# Mutating a minibinder against an actinomycete thioesterase

The target is a thioesterase from Actinomycetes.

Target sequence: MMNAAMEQTIPPAHKMGIKVVEAGRGHGVASVPIKGNGNHFGVVYAGVQFTVAEMLGGVIALATFDPAKYYPLVKNVDIKFTGMARSDLRAEADLGEDDIARIEAEAAEKGKADFVLDAVVSDEGGQTVSVTHGLYQLRAHGR

Starting binder sequence: SKVNFFKSEQDFIEMFEKLLRGEEQALKDAEDDDDLDDDEKEEEKAEVRYYFSKLIAALFLIYDAQQEEERNNQ

A model of the two together, with the target as the first chain:
Amino acid sequence: MMNAAMEQTIPPAHKMGIKVVEAGRGHGVASVPIKGNGNHFGVVYAGVQFTVAEMLGGVIALATFDPAKYYPLVKNVDIKFTGMARSDLRAEADLGEDDIARIEAEAAEKGKADFVLDAVVSDEGGQTVSVTHGLYQLRAHGR
Amino acid sequence: SKVNFFKSEQDFIEMFEKLLRGEEQALKDAEDDDDLDDDEKEEEKAEVRYYFSKLIAALFLIYDAQQEEERNNQ
Repeated sequence: MMNAAMEQTIPPAHKMGIKVVEAGRGHGVASVPIKGNGNHFGVVYAGVQFTVAEMLGGVIALATFDPAKYYPLVKNVDIKFTGMARSDLRAEADLGEDDIARIEAEAAEKGKADFVLDAVVSDEGGQTVSVTHGLYQLRAHGR
Repeated sequence: SKVNFFKSEQDFIEMFEKLLRGEEQALKDAEDDDDLDDDEKEEEKAEVRYYFSKLIAALFLIYDAQQEEERNNQ
């Protein structure tokens, strides 16, 4: 039942095999297999690396901010490729408690607050293969 | 591995319903924003729709991860 809904709602991430590994307040980890996602040199496609990292914005926002009161938007995400992605990959991002408090207070007071998420994508050996710098905005419903 | 986000399937369903209502409200907020011209309103609404599809995807992936973890721990 849930798998069919996932296939209709999130086809690209589901087809890539992306999985959430950890999700909590200010913290997210996701993984993606190399199988089905590698080029003919055995390197995970750049778009797959971007997708697994960028997904952490939604994961962390859902785990951190009440969706009845707030929703996030993405403004910009930069990715830098720093190594060769030759295995299954793991993406991790964190948002500290001081940042969470500032973001929520500012969004409550002014209707919106910008925030940054930096995700690190690593291979099975723990080597960083790409990093993202994402600029997001938390918005209060009803302004 | 730490995915203990939902208390029950009902909690997941309620969160999903909150996201659907939240998208509807966010689209209305963009339409009602007097600081935006018509083109800016349409751009904002497109961004809202895009990101809410990502949020819904994330919600389903979190639930799937929690179900898988509970199955593996039982």

All structures and outcomes here are computed predictions rather than measurements, and real binding may differ.

## D33S

What does D33S do in a loop of the starting binder?

Prediction: D33S is predicted to be neutral. Neither aspartate nor serine makes a lasting contact with the target, so the lost charge seems to matter little. The starting design remains the current lead.

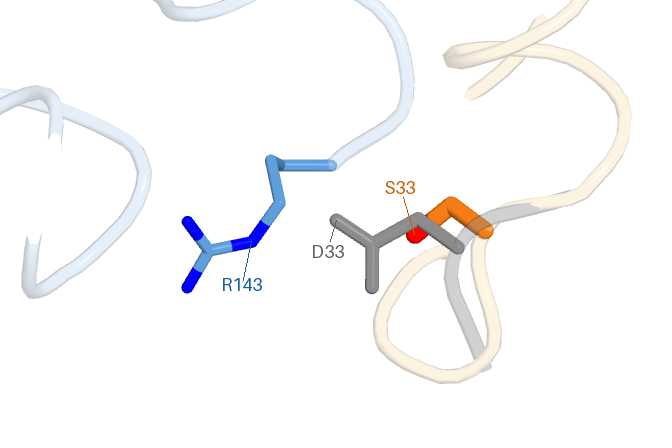
D33S with target Arg143, showing the old side chain in gray, the new one in orange and the target in blue. In every panel, a dashed line is a polar contact in that particular model; the text follows the consensus of the predictions, so the two can differ.

## E9L

How does E9L, a nonpolar replacement in the binder's first helix, fare?

Prediction: E9L is expected to leave binding unchanged. Like the glutamate before it, leucine finds no steady partner on the target, so its greasy surface goes unused. The mutation is not kept.

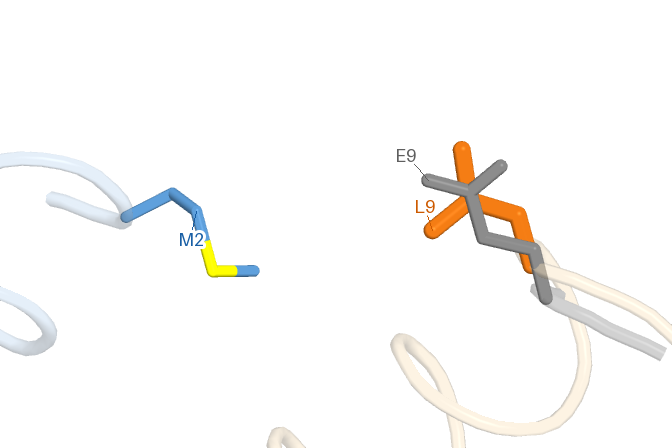
E9L with target Met2.

## K54L

What follows when K54L removes a positive charge from the binder's second helix?

Prediction: K54L is predicted to boost binding, and this candidate becomes the current lead. Binder Lys54 forms a salt bridge with target Glu54, whereas leucine simply rests against it. Binder Tyr50 now hydrogen-bonds to that glutamate and meets target Val74, while binder Ala57 reaches target Met55. Removing the lysine may free the glutamate for the tyrosine, exchanging a salt bridge for a closer fit.

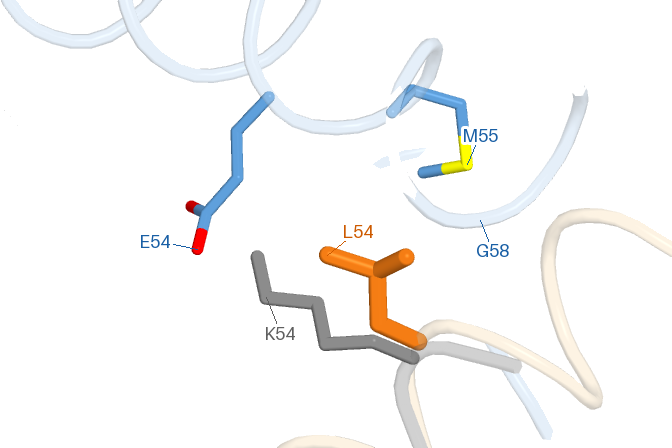
K54L with target Glu54, Met55 and Gly58.

## L61V

What is the effect of L61V, farther along the same helix?

Prediction: L61V is predicted to impair binding severely and is discarded. Binder Leu61 lies among target Ile10, Ile18, Val20 and Met55. Valine keeps Val20 and picks up Lys19 but leaves the others. Binder Tyr50 also loses target Glu54 and Val74, and binder Ile56 loses target Thr9. Valine is shorter and branches near the backbone, so it probably fills this hydrophobic patch poorly and unsettles the helix.

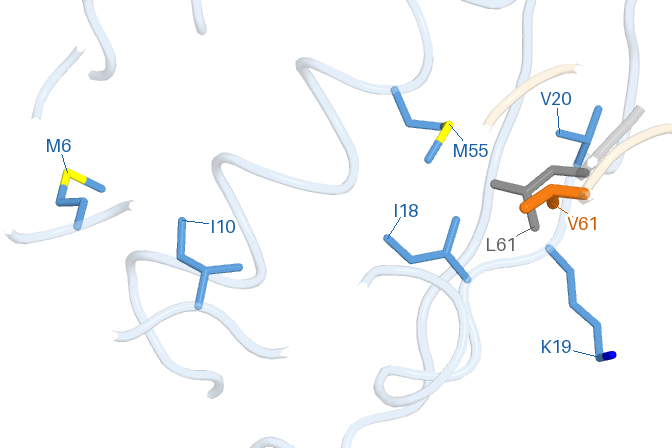
L61V with target Ile10, Ile18, Lys19, Val20 and Met55.

## D29E

D29E lengthens an acidic side chain in the binder's first helix. Does that matter?

Prediction: D29E is computed to be neutral. Both acids lie against target Gly142 and hydrogen-bond to its backbone, suggesting that the site tolerates the extra length. The current lead keeps Asp29.

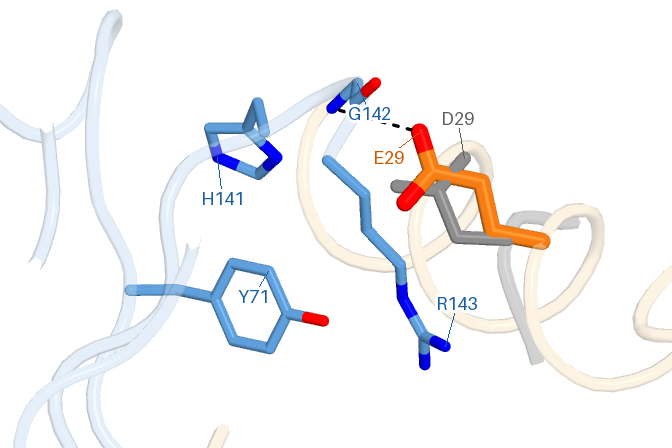
D29E with target Tyr71, His141, Gly142 and Arg143.

## E44S

What happens when E44S puts a small polar residue in the binder's second helix?

Prediction: E44S leaves predicted binding about the same and is not adopted. Binder Glu44 forms a salt bridge with target Arg139, while serine has no stable contact. The bridge apparently adds little, perhaps because water competes well for both charges.

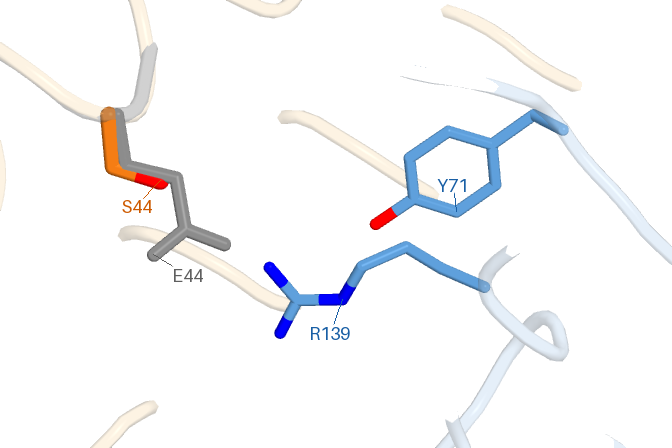
E44S with target Tyr71 and Arg139.

## A58S

A58S adds a hydroxyl to the binder's second helix. What is the result?

Prediction: A58S is computed to be unfavorable, so the alanine stays. Both residues sit against target Gly58 and Val59, and the contacts alone do not explain the difference. One possibility is that the hydroxyl must shed water in a snug, nonpolar spot without gaining a hydrogen bond to the target.

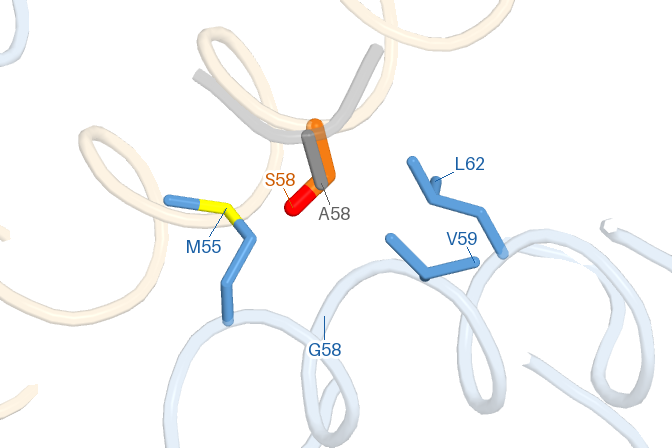
A58S with target Met55, Gly58, Val59 and Leu62.

## A58N

How does the same position respond to an amide, in A58N?

Prediction: A58N is predicted to be strongly deleterious and is dropped. Asparagine retains target Val59 but loses target Gly58. Binder Tyr51 no longer hydrogen-bonds to that glycine's backbone, and binder Tyr50 leaves target Glu54 and Val74. Binder Lys18 gains a salt bridge to target Asp66 and contact with target Ala68, without making up the loss. A larger polar group plausibly pushes the helix out of place.

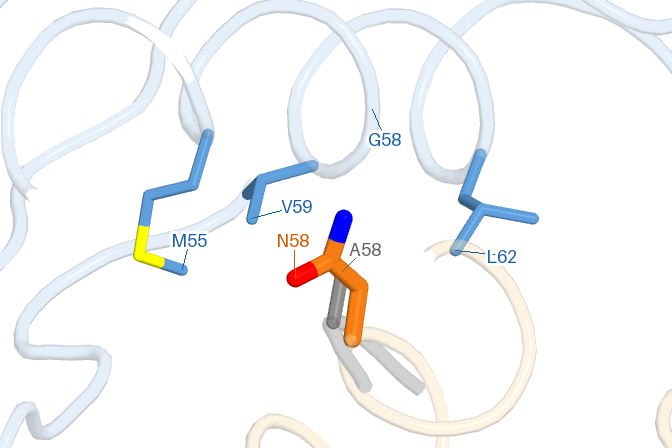
A58N with target Met55, Gly58, Val59 and Leu62.

## D29L

What if D29L replaces binder Asp29 with a nonpolar residue of similar shape?

Prediction: D29L is predicted to diminish binding, and the current lead stands. Leucine still touches target Gly142, but its side chain cannot hydrogen-bond to the backbone. Binder Phe60 also loses target Met2, although new contacts appear, including binder Val48 with target Leu73. Since glutamate preserves the hydrogen bond and is tolerated, that bond is probably what this position contributes.

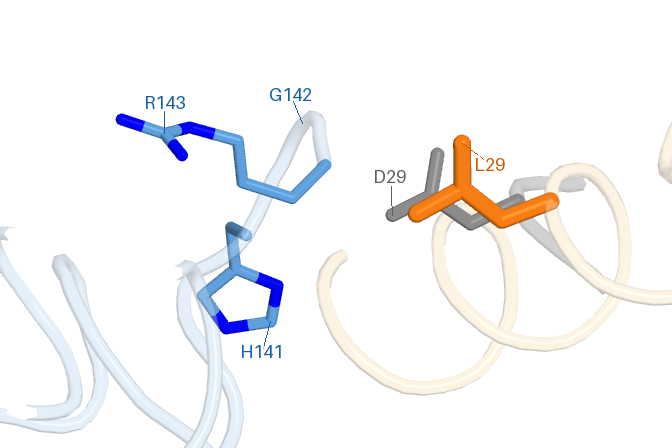
D29L with target His141, Gly142 and Arg143.

## F5M

What does F5M do in the loop near the binder's amino terminus?

Prediction: F5M is predicted to be beneficial and joins K54L in the current lead. Methionine lies against target Leu62 and Ala63 just as phenylalanine does, while binder Leu61 loses touch with target Ile10. These contacts offer no clear reason for the gain, though a flexible chain may follow this nonpolar surface more easily than a rigid ring.

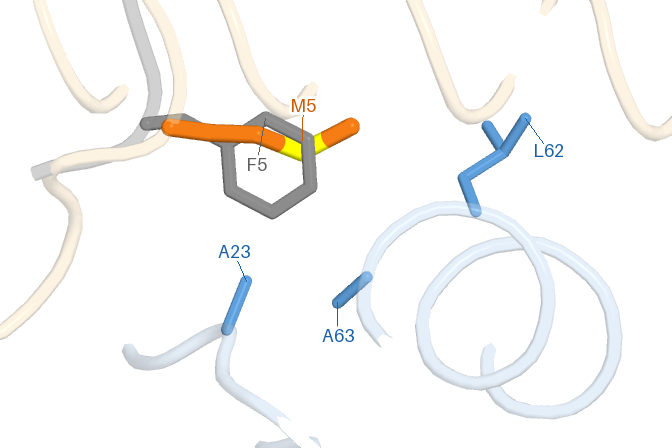
F5M with target Ala23, Leu62 and Ala63.

## G22A+D29E

How does G22A+D29E fare, with both mutations in the binder's first helix?

Prediction: G22A+D29E is predicted to impair binding, and neither mutation is retained. Binder Gly22 only grazes target His141, whereas alanine meets target Pro67. Binder Glu29 keeps the hydrogen bond to target Gly142 and adds contact with His141. Among other shifts, binder Lys18 pairs with target Asp66 and binder Leu55 loses target Pro72. D29E alone is neutral on an earlier lead, which casts suspicion on the alanine, but G22A is not tested separately.

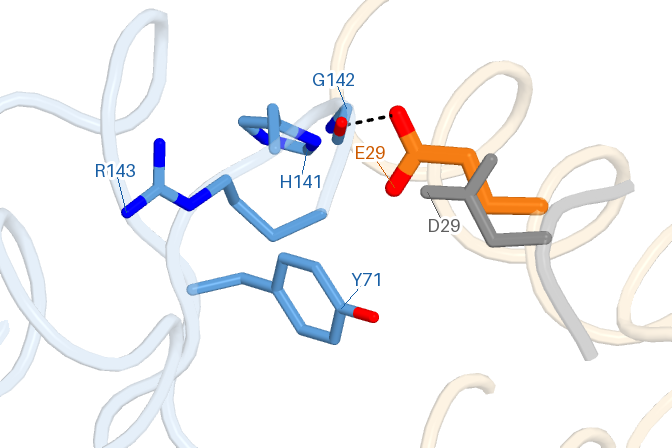
D29E with target Tyr71, His141, Gly142 and Arg143.

## Y51M

Y51M exchanges a ring for a flexible chain in the binder's second helix. What changes?

Prediction: Y51M is predicted to be neutral, so the tyrosine stays. Methionine keeps target Pro72, Leu73 and Val74 but gives up target Tyr136 and the hydrogen bond to the backbone of Gly58. Gains elsewhere may compensate: binder Glu47 forms a salt bridge with target Lys75, and binder Leu54 and Phe60 reach target Gly58 and Thr9, respectively.

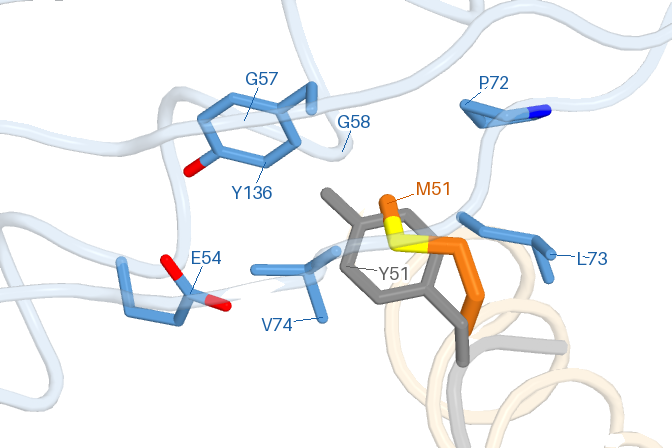
Y51M with target Gly58, Pro72, Leu73, Val74 and Tyr136.

## E47D

What comes of E47D, which shortens an acid in the same helix?

Prediction: E47D has no appreciable effect on computed binding. Either acid makes only glancing contact with target Leu73, so there seems to be little to disturb. The current lead is unchanged.

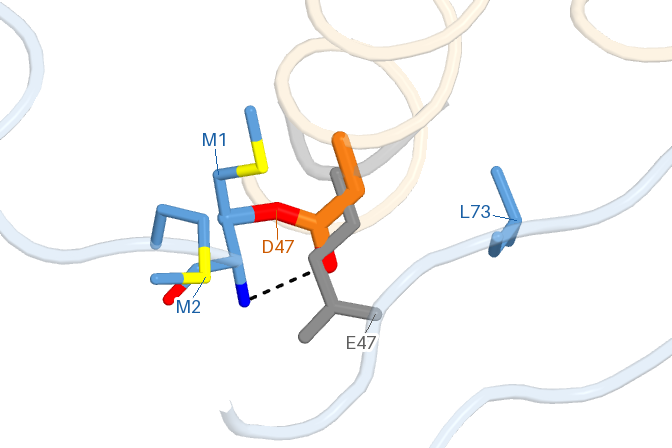
E47D with target Met1, Met2 and Leu73.

## Y51L

How does a branched aliphatic side chain serve in Y51L?

Prediction: Y51L is computed to be unfavorable and is set aside. Like methionine, leucine touches target Pro72, Leu73 and Val74 while losing Tyr136 and the hydrogen bond to Gly58. This time no new contacts arise elsewhere. The missing bond cannot be the whole explanation, since methionine also lacks it; leucine's branched shape may adapt less well to this strand.

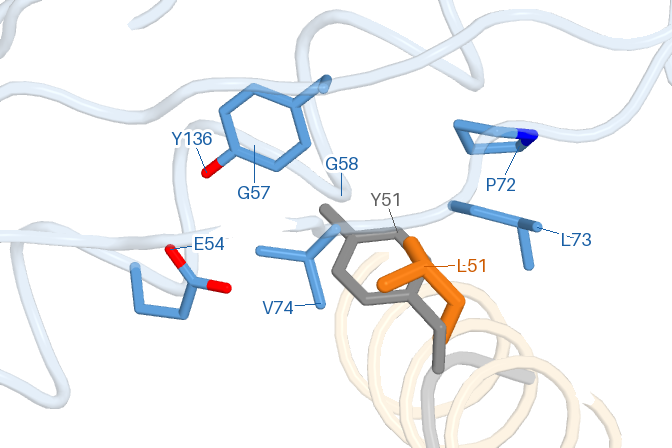
Y51L with target Gly58, Pro72, Leu73, Val74 and Tyr136.

## G22R

What happens when G22R adds a long, charged side chain to the binder's first helix?

Prediction: G22R is predicted to diminish binding sharply, and the glycine is retained. Arginine makes fuller contact with target His141, but binder Asp29 loses its hydrogen bond to neighboring target Gly142. The hydrogen bond from binder Tyr51 also moves from target Gly58 to Gly57. Together with the alanine-containing candidate, this suggests that a side chain here disturbs how the binder sits.

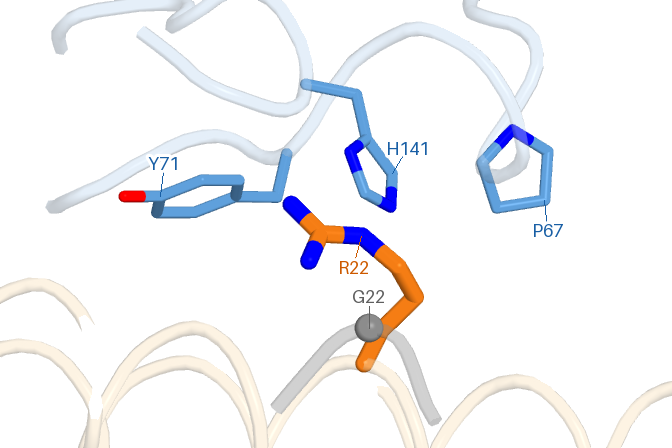
G22R with target Pro67, Tyr71 and His141.

## E44L+E47D

What is the outcome of E44L+E47D, on neighboring turns of the binder's second helix?

Prediction: E44L+E47D is predicted to improve binding, and both mutations enter the current lead. Binder Leu44 rests against target Arg139 in place of the salt bridge, while binder Asp47 still only brushes target Leu73. E47D alone is neutral, pointing to the leucine, though it may need the aspartate beside it. Because serine at position 44 brings no gain, the likely benefit is nonpolar contact with arginine's hydrocarbon stem, beyond mere removal of charge.

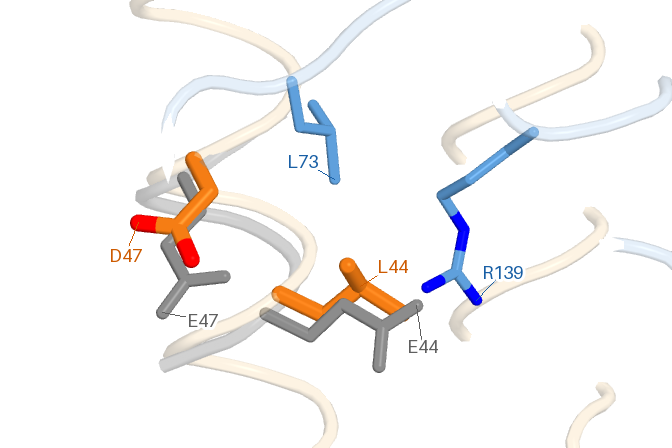
E44L+E47D with target Leu73 and Arg139.

## V48W

How does the binder's second helix respond to a large aromatic ring, in V48W?

Prediction: V48W is computed to be highly unfavorable and is not carried forward. Valine scarcely reaches target Tyr71 and Leu73, and tryptophan engages both. However, binder Ala26 loses target Tyr71, and the hydrogen bonds from binder Asp29 to target Gly142 and from binder Tyr50 to target Glu54 disappear. The ring may act as a wedge, gaining local contact at the expense of both helices.

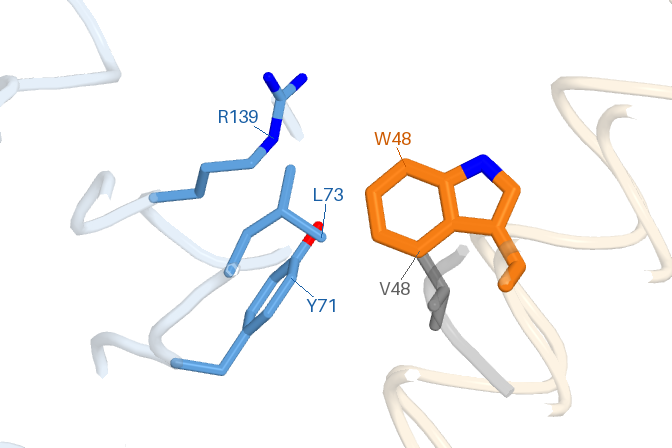
V48W with target Tyr71, Leu73 and Arg139.

## A65W

What does A65W do toward the end of that helix?

Prediction: A65W is predicted to be markedly deleterious, leaving the current lead in place. Alanine touches target Val20; tryptophan spreads across target Val20, Val21, Glu22 and Ala23 and hydrogen-bonds to the Val21 backbone. Meanwhile, binder Lys2 loses its backbone hydrogen bond with target Ala23, binder Val3 leaves target Glu22, and binder Tyr51 loses packing against target Gly58. The ring appears to displace the binder's own amino-terminal loop from this strand.

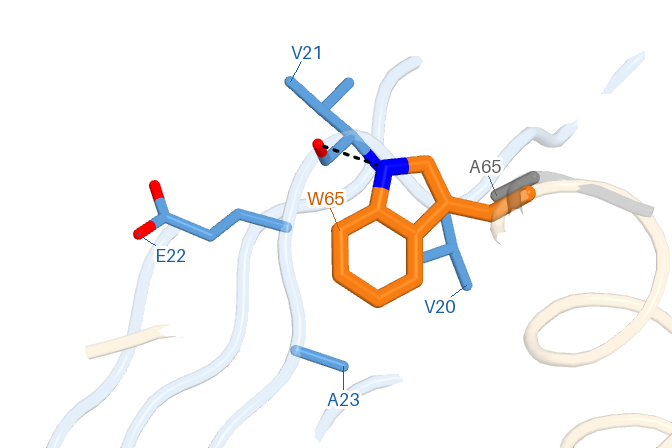
A65W with target Val20, Val21, Glu22 and Ala23.

## F5M+E44L+E47D+K54L

The best design overall carries F5M+E44L+E47D+K54L. It is predicted to bind far better than the starting design, and its interface is modelled with confidence.

Final binder sequence: SKVNMFKSEQDFIEMFEKLLRGEEQALKDAEDDDDLDDDEKEELKADVRYYFSLLIAALFLIYDAQQEEERNNQ

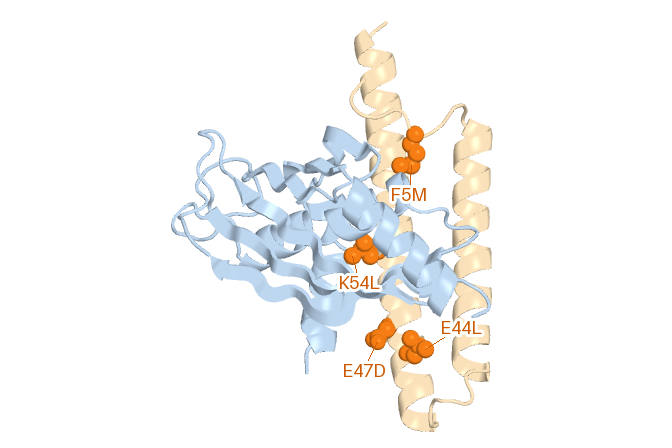
The final complex, with the target in pale blue, the binder in pale orange and the side chains of F5M+E44L+E47D+K54L as orange spheres.

## What this target wants from a binder

The predictions favor a largely nonpolar face on the binder's second helix. Binder Leu55, Ala58, Leu59 and Ile62 cover the target helix around Gly58, Val59 and Leu62. Of these, only position 58 is varied, and it prefers alanine to larger, polar residues. Nearby, binder position 61 favors leucine over valine, and position 5 favors methionine over phenylalanine.

Charged target residues need not be met with opposite charges. Leucine is favored at binder position 54, facing target Glu54, and at position 44, facing target Arg139, at least alongside binder Asp47. Hydrogen bonding appears useful from binder Tyr50 to target Glu54, and from an aspartate or glutamate at binder position 29 to target Gly142. Against target Pro72 through Val74, binder position 51 accepts tyrosine or methionine, while leucine does worse.

The predictions argue against replacing binder Gly22 or placing tryptophan at binder positions 48 and 65. Added bulk at these sites gains contacts locally but costs established ones elsewhere, so a side chain is best judged by what it does to the whole interface.